The target was the phosphopantetheine-binding protein from Xanthocytophaga.

Target sequence: MIQVIKDRVEYNLQHHFLIRQTRVNPEYNFNKLGLSPMEKLELLLYIEREFGIEFSEEEIHSIGTVSDLIKHTDWHYSQQHHFHEWSN

Starting antibody Fv (heavy chain H:, light chain L:, each numbered sequentially): VH: EVQLVESGGGLVQPGGSLRLSCAASGFTLSDFFMHWVRQAPGKGLEWVASIYVSFDVASYADSVKGRFTISADTSKNTAYLQMNSLRAEDTAVYYCARRRRFRLLSDGGSDHMYWGQGTLVTVSS VL: DIQMTQSPSSLSASVGDRVTITCRASQSSRFNWVAWYQQKPGKAPKLLIYSDDNLQSGVPSRFSGSRSGTDFTLTISSLQPEDFATYYCQQETGVLSFTFGQGTKVELK

Predicted structure:
Amino acid sequence: MIQVIKDRVEYNLQHHFLIRQTRVNPEYNFNKLGLSPMEKLELLLYIEREFGIEFSEEEIHSIGTVSDLIKHTDWHYSQQHHFHEWSN
Amino acid sequence: EVQLVESGGGLVQPGGSLRLSCAASGFTLSDFFMHWVRQAPGKGLEWVASIYVSFDVASYADSVKGRFTISADTSKNTAYLQMNSLRAEDTAVYYCARRRRFRLLSDGGSDHMYWGQGTLVTVSS
Amino acid sequence: DIQMTQSPSSLSASVGDRVTITCRASQSSRFNWVAWYQQKPGKAPKLLIYSDDNLQSGVPSRFSGSRSGTDFTLTISSLQPEDFATYYCQQETGVLSFTFGQGTKVELK
């Protein structure tokens, strides 16, 4: 799931915010990627819609890197689907 | 109880200035999206400006960019609209509104968009 | 720069009629949840539908919303006397920006 989330974050950065990097260093803060505060908020809300999740108000403030966004997204997605996580 | 109380409307001459206030109670202003929406007499709704204080970001309708400034004072739990270089076409009832960020997990008891009662601004010689 | 075209601009209907109001966005937006508002003269708008098809608490179940691409529909399944009002659609055009449709005045025949 983390790789799927990473791929979707990179897609959004490339196609909706015109970030030209083909791979995004997950430790870059959004300012280093060239996102304005408005564009950062927009990205977070796109990811919420794409994965059917909602970040808390505290999370919206605290997510500062692509890695943060991936980890928080994975956590929320996993919480929604933990009833379906069974041993194989 | 959630309340939004607009004030500061009145009669002003073209080229003048006014500051509208939106005093909030029953919630923390910084946790929500805050908006100004106006309605000219007999006309439809027109979005004017919005702020999300937590990111220090604001957005404006093209018709008011460079003339209007939205701001907030979290110590007073109050949003403001500073209106400069007023024109006759700015004559309207100005509504303050609060919107929840949460689109998918809305609790059924909370309004997703809550409106104040409005304040009238008249720009006339 | 999304425009919302609302139709019809006005209509007359009888109590019990099914009423349909349509908004069309000029282009797609991935940001866009649509809301519907009711406004009576001298009053602030009242939220009916948020996030395309979610009924706001306290709103009668005869109101419903739907989306198909850039077409958005508000339906009143059985019009009541208290439903005559002006209705507005509203779409987010960015994280902090909106556009409203022009409004539809529903007059009780």

All structures and changes in binding described here were predicted by computation, and none was measured.

The first variant combined L:F31D and L:L96Y. L:F31 had rested against L45 and Y46 on a target helix, and L:L96 against target M38. Computed binding went down, and the starting design remained the running best. The variant could not be placed reliably, so its contacts were unknown. Putting a carboxylate against nonpolar side chains was a plausible cost, although the bulkier tyrosine may also have fitted poorly.

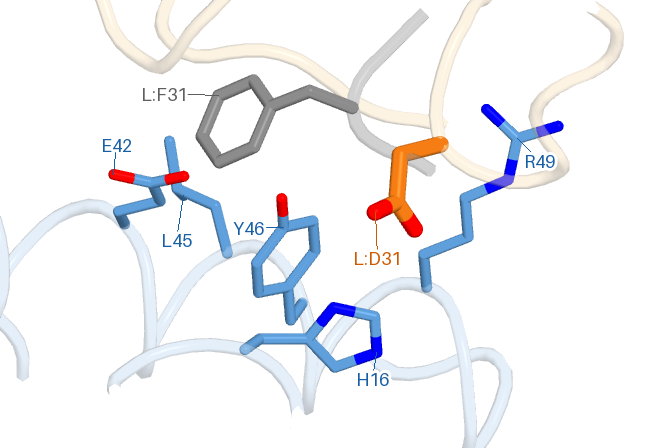
L:F31D laid onto the earlier pose, with the old side chain in gray, the new one in orange and target H16, E42, L45, Y46 and R49 in blue. Throughout, dashed lines are the polar contacts of just the one model drawn; the text counts only contacts that most of the models share.

H:F102T and H:L105G replaced two hydrophobic residues of CDR-H3 that had only grazed E54, in a target loop. Predicted affinity was higher, and both substitutions were carried forward. H:T102 now lay against E54, while H:G105 remained at its margin. Smaller, less oily residues probably suited this charged neighbourhood better, but their separate contributions could not be told apart.

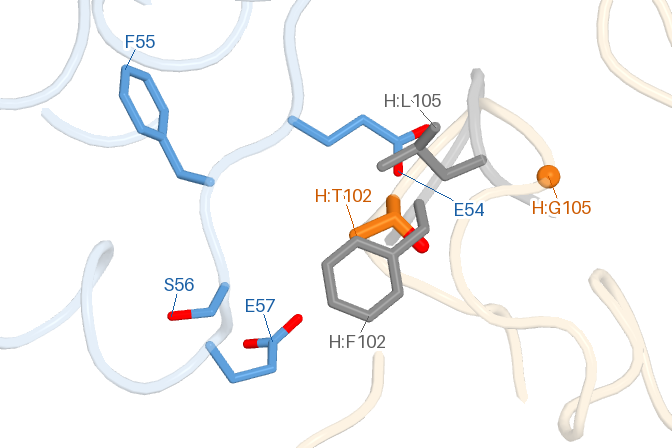
H:F102T and H:L105G beside target E54, F55, S56 and E57.

In CDR-H2, H:S54Y, H:F55I and H:V57M were made together. The serine had brushed target H61, the phenylalanine had covered P37, K40, L41, I60 and H61, and the valine had met P37 and M38. Computed binding was essentially unchanged, and the variant was not adopted. The antibody shifted, with H:Y54 hydrogen-bonding to target E57, H:I55 touching only L41 and H:M57 reaching E42. H:Y52 exchanged target L41 and E57 for L45, and H:R103 engaged R49, so new contacts apparently offset the lost ones.

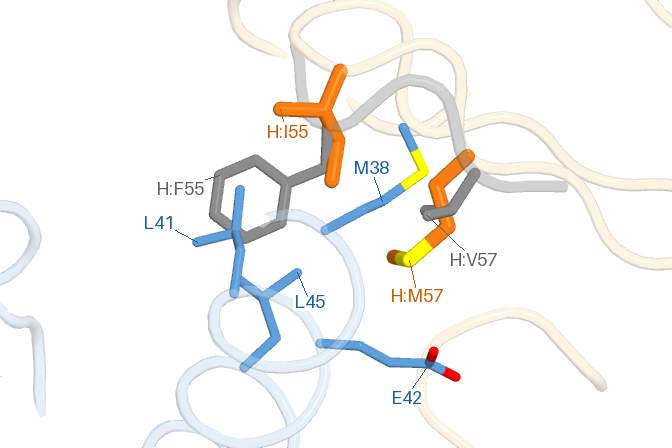
H:F55I and H:V57M near target M38, L41, E42 and L45, with the old binder laid onto the new pose.

The next variant carried H:S54L, H:A58V and H:G105N, at positions in marginal contact with target H61, M38 and E54, respectively. Predicted affinity was lower than for the running best. Neither H:L54 nor H:N105 found a lasting partner, and H:V58 merely skimmed target E42. The pose moved, again taking H:Y52 away from L41 and E57. This time the replacement contacts, at target L45 and E42, seemed insufficient.

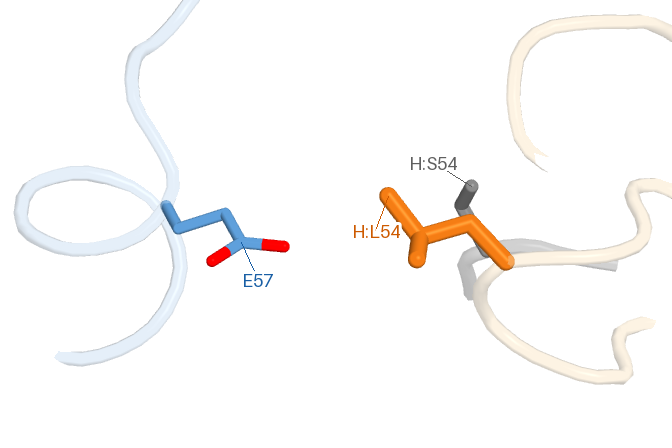
H:S54L near target E57, with the old binder laid onto the new pose.

H:S106D altered a single serine that had hydrogen-bonded to target E54. Computed binding went down sharply, and no dependable pose emerged. A serine hydroxyl can donate a hydrogen bond to glutamate, whereas an ionized aspartate side chain cannot and carries the same charge. The substitution most likely turned an attraction into a repulsion.

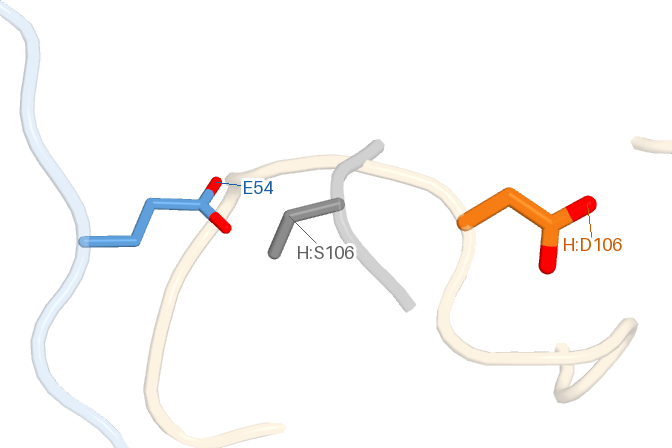
H:S106D beside target E54, laid onto the earlier pose.

H:A58T, H:R103Q and L:W33D followed. The alanine and arginine had lightly touched target M38 and E54, respectively, and the tryptophan had leaned on target R49. Computed binding went up, making this the running best. L:D33 formed a salt bridge with R49, and H:Q103 and L:F31 also settled against that arginine, while H:T58 stayed peripheral. The new charge pair was the most evident explanation, though it was not tested alone.

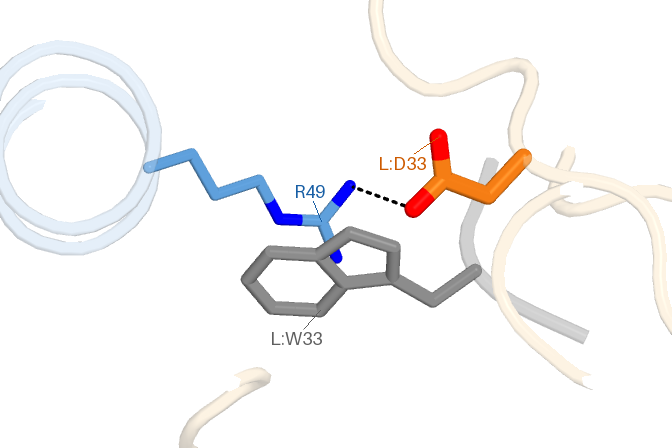
L:W33D beside target R49.

H:S54V was then tried by itself. In the running best, this serine hydrogen-bonded to target E57 and made a backbone hydrogen bond with H61. The variant had lower predicted affinity. Valine lay against H61 but kept neither bond, suggesting that a nonpolar contact was poor compensation for a small hydrogen-bonding group.

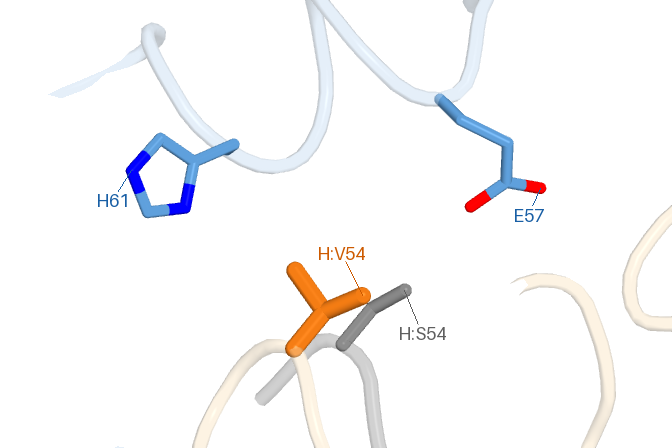
H:S54V with target E57 and H61.

The same H:S54V was next paired with H:D31S, which removed an aspartate lying against the like-charged target E57. Computed binding went down relative to the running best. H:S31 hydrogen-bonded to E57, and H:V54 contacted I60 and H61. However, E57 lost its hydrogen bonds with H:S54 and H:Y52 and its salt bridge with H:R101. Any relief of repulsion was apparently outweighed by damage to this polar network.

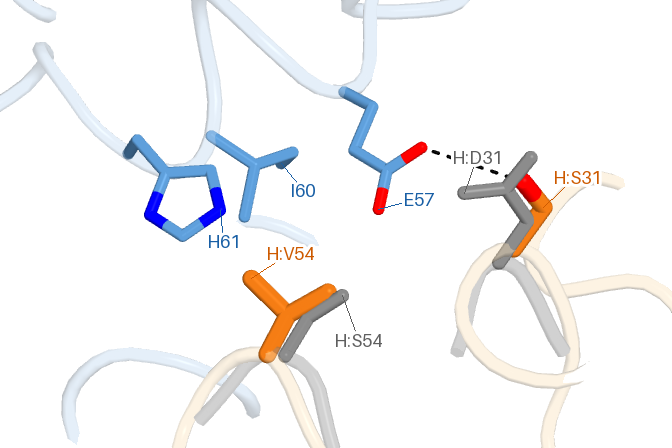
H:S54V and H:D31S with target E57, I60 and H61.

H:F33V and H:Y52T exchanged two aromatic residues for short, branched ones. H:F33 had touched target L45, while H:Y52 had rested on L41 and hydrogen-bonded to E57. Predicted affinity was far lower, and the complex could not be modelled with confidence. The shorter side chains probably failed to reach their partners. Threonine retains a hydroxyl, for example, but holds it much nearer the backbone than tyrosine does.

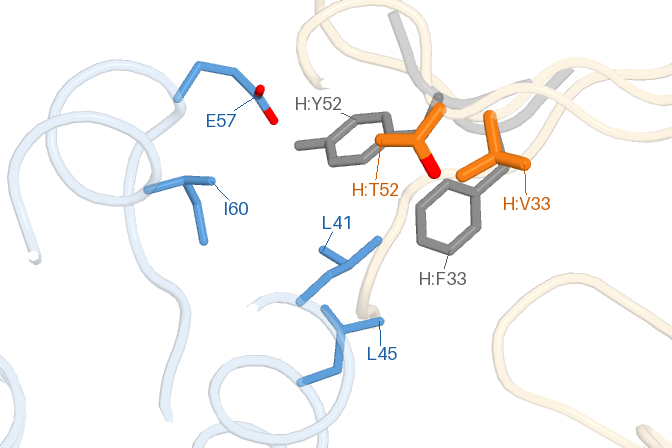
H:Y52T and H:F33V laid onto the earlier pose, with target L41, L45, E57 and I60.

Another variant joined H:S54Y to L:D33N, changing the serine bonded to target E57 and H61 and the aspartate paired with target R49. Computed binding went down. H:Y54 and L:N33 still touched E57 and R49, respectively, but the hydrogen bonds and salt bridge were gone, as were CDR-H2 contacts with target K40 and P37. Asparagine is close to aspartate in shape, which hinted that charge mattered at L:33, although the tyrosine could also have caused the decline.

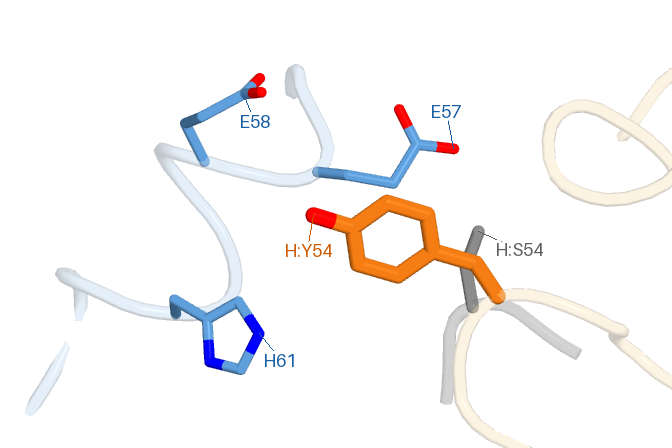
H:S54Y near target E57, E58 and H61, with the old binder laid onto the new pose.

In CDR-H1, H:D31R was combined with H:F32Y. The aspartate had sat against target E57, and the phenylalanine had no consistent partner on the target. Predicted affinity was higher, and the pair entered the running best. H:R31 kept the contact with E57 and added a salt bridge to E58, while H:Y32 stayed off the interface. Elsewhere, H:Q103 gained a backbone hydrogen bond to target E54. Reversing the charge beside two glutamates was a likely benefit, though an indirect effect of the tyrosine remained possible.

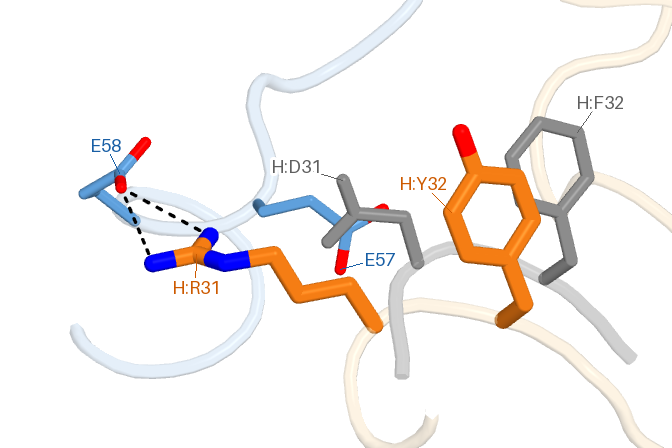
H:D31R and H:F32Y with target E57 and E58.

H:R99Q, H:R100P and L:F98L came next. H:R99 had been near the like-charged target R49, and the other two had made no persistent target contact. Computed binding went down. None of the new residues engaged the target, but H:R101 lost its salt bridge to E57, and H:Q103 lost its hold on R49 and E54. The effect was probably indirect, perhaps through proline reshaping the CDR-H3 backbone.

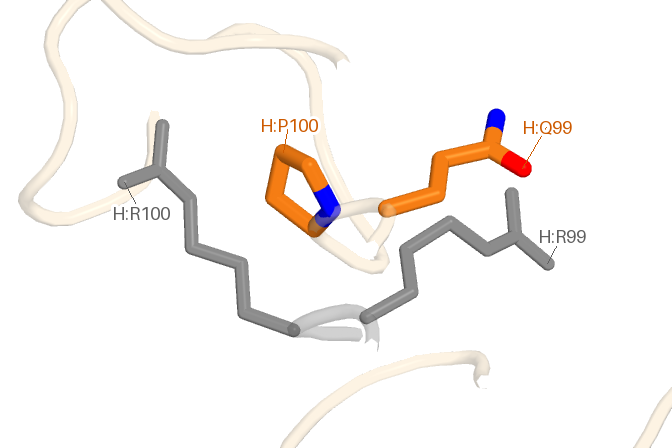
H:R99Q and H:R100P, with no target residue near enough to be drawn.

H:F55L and H:S106G trimmed a phenylalanine lying across target K40, L41 and I60 and a serine bonded to E54 through both side chain and backbone. The result was lower predicted affinity. Leucine kept the same neighbours, but glycine scarcely reached E54, and the bonds from H:Y52 and H:R101 to target E57 disappeared. Loss of the serine's hydrogen bonds would agree with the earlier H:S106D result, although a looser fit of leucine could have contributed.

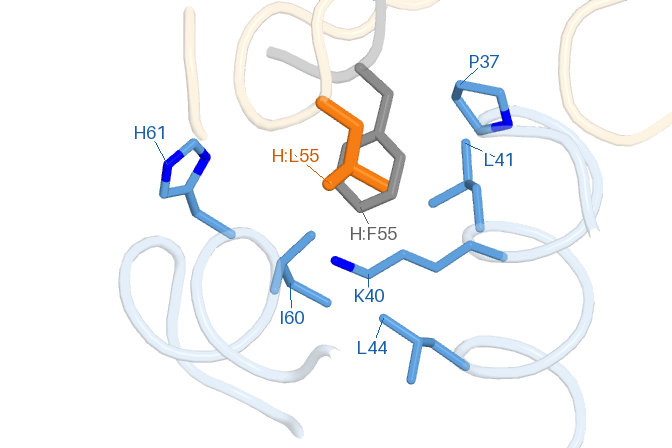
H:F55L among target P37, K40, L41, L44, I60 and H61.

H:Q103R restored the original arginine where glutamine had contacted target R49 and made a backbone hydrogen bond to E54. Computed binding went up, and the substitution was kept. Arginine preserved both interactions while bringing a like charge near R49, so the contacts did not explain the gain. The result did suggest that the earlier variant containing H:R103Q had owed its advantage to its other substitutions.

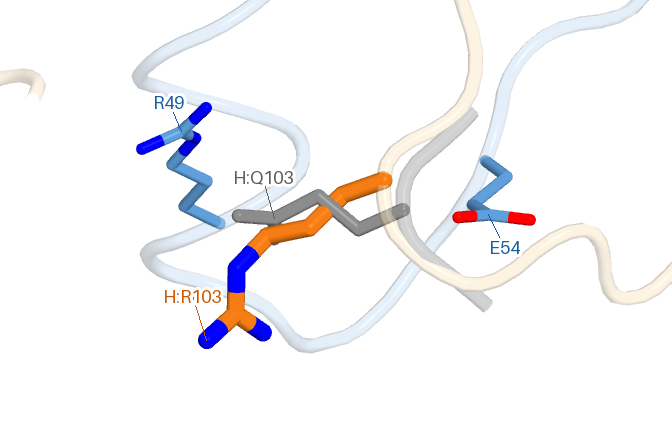
H:Q103R with target R49 and E54.

H:F55I was then combined with L:E92Q. The phenylalanine had spanned target K40, L41, I60 and H61, and the glutamate had formed a salt bridge with R49. Predicted affinity came out lower. H:I55 retained only L41, L:Q92 hardly met R49, and H:R31 lost its pairing with target E58. Reduced nonpolar coverage and the missing charge pairs were both plausible causes.

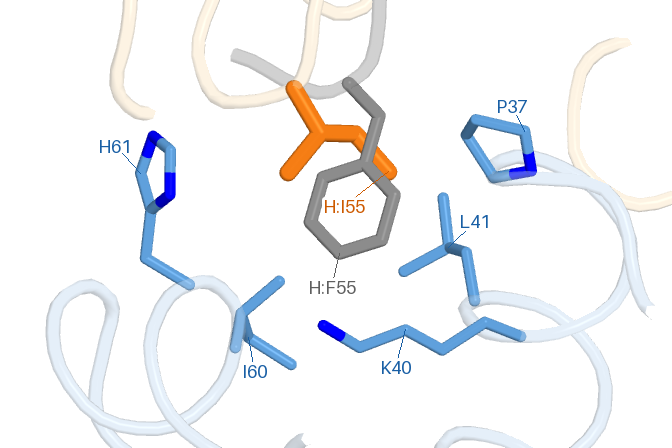
H:F55I among target P37, K40, L41, I60 and H61.

H:F55W, H:T58V and H:T102L changed that same phenylalanine, a threonine at the edge of target M38 and a threonine against E54. Computed binding went down, leaving the running best in place. Each new residue kept its predecessor's partners, but the H:R31 salt bridge to E58 and the H:S54 hydrogen bond to E57 were lost. The larger ring may have displaced these neighbours, or leucine may have suited the acidic loop less well.

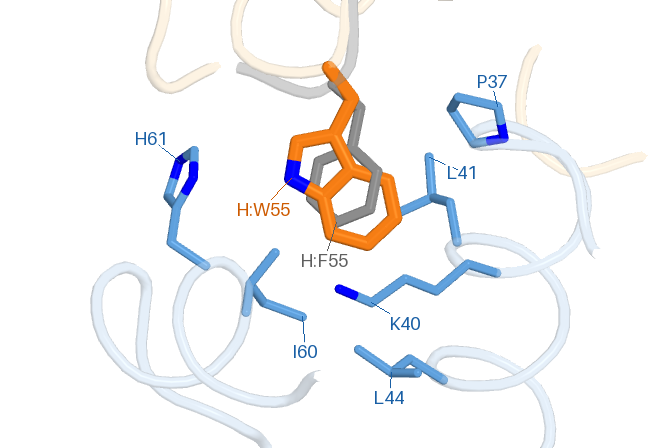
H:F55W among target P37, K40, L41, L44, I60 and H61.

The best design overall was the variant that restored H:R103, with this sequence: VH: EVQLVESGGGLVQPGGSLRLSCAASGFTLSRYFMHWVRQAPGKGLEWVASIYVSFDVTSYADSVKGRFTISADTSKNTAYLQMNSLRAEDTAVYYCARRRRTRLGSDGGSDHMYWGQGTLVTVSS VL: DIQMTQSPSSLSASVGDRVTITCRASQSSRFNDVAWYQQKPGKAPKLLIYSDDNLQSGVPSRFSGSRSGTDFTLTISSLQPEDFATYYCQQETGVLSFTFGQGTKVELK

It differed from the start by H:D31R, H:F32Y, H:A58T, H:F102T, H:L105G and L:W33D. Its predicted affinity was far higher than that of the starting design, and its interface was modelled with confidence.

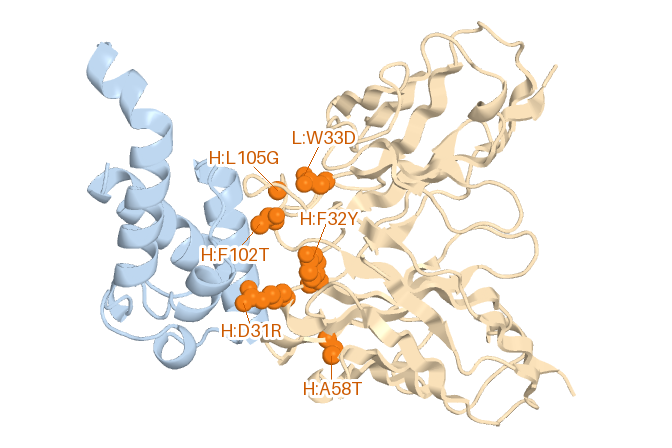
The whole final complex, with the target in pale blue, the binder in pale orange and the side chains that differ from the start as orange spheres.

Taken together, the predictions favored a binder that covered the target's nonpolar helical surface and matched the charges around it. Aromatic side chains at H:Y52, H:F55 and L:F31, with aliphatic ones at H:V57, L:V95 and L:L96, covered target M38, L41, L45, Y46 and I60. Arginines met the glutamates, H:R31 pairing with E58, H:R101 with E48 and E57, and L:R30 with E42, although the latter two arginines were never varied. Target R49 took acidic partners at L:D33 and L:E92, yet arginine was preferred to glutamine at nearby H:103. Small hydrogen-bonding residues suited the remaining sites, with H:S54 at target E57 and H61, and H:S106 joining the CDR-H3 backbone at E54.

The predictions argued most directly against an acid at H:106 and a valine in place of H:S54. Less certainly, because the substitutions came in groups, they disfavored removing the aromatic rings, resizing H:F55, neutralizing the partners of target R49, placing bulky hydrophobic residues beside E54 and introducing proline at H:100.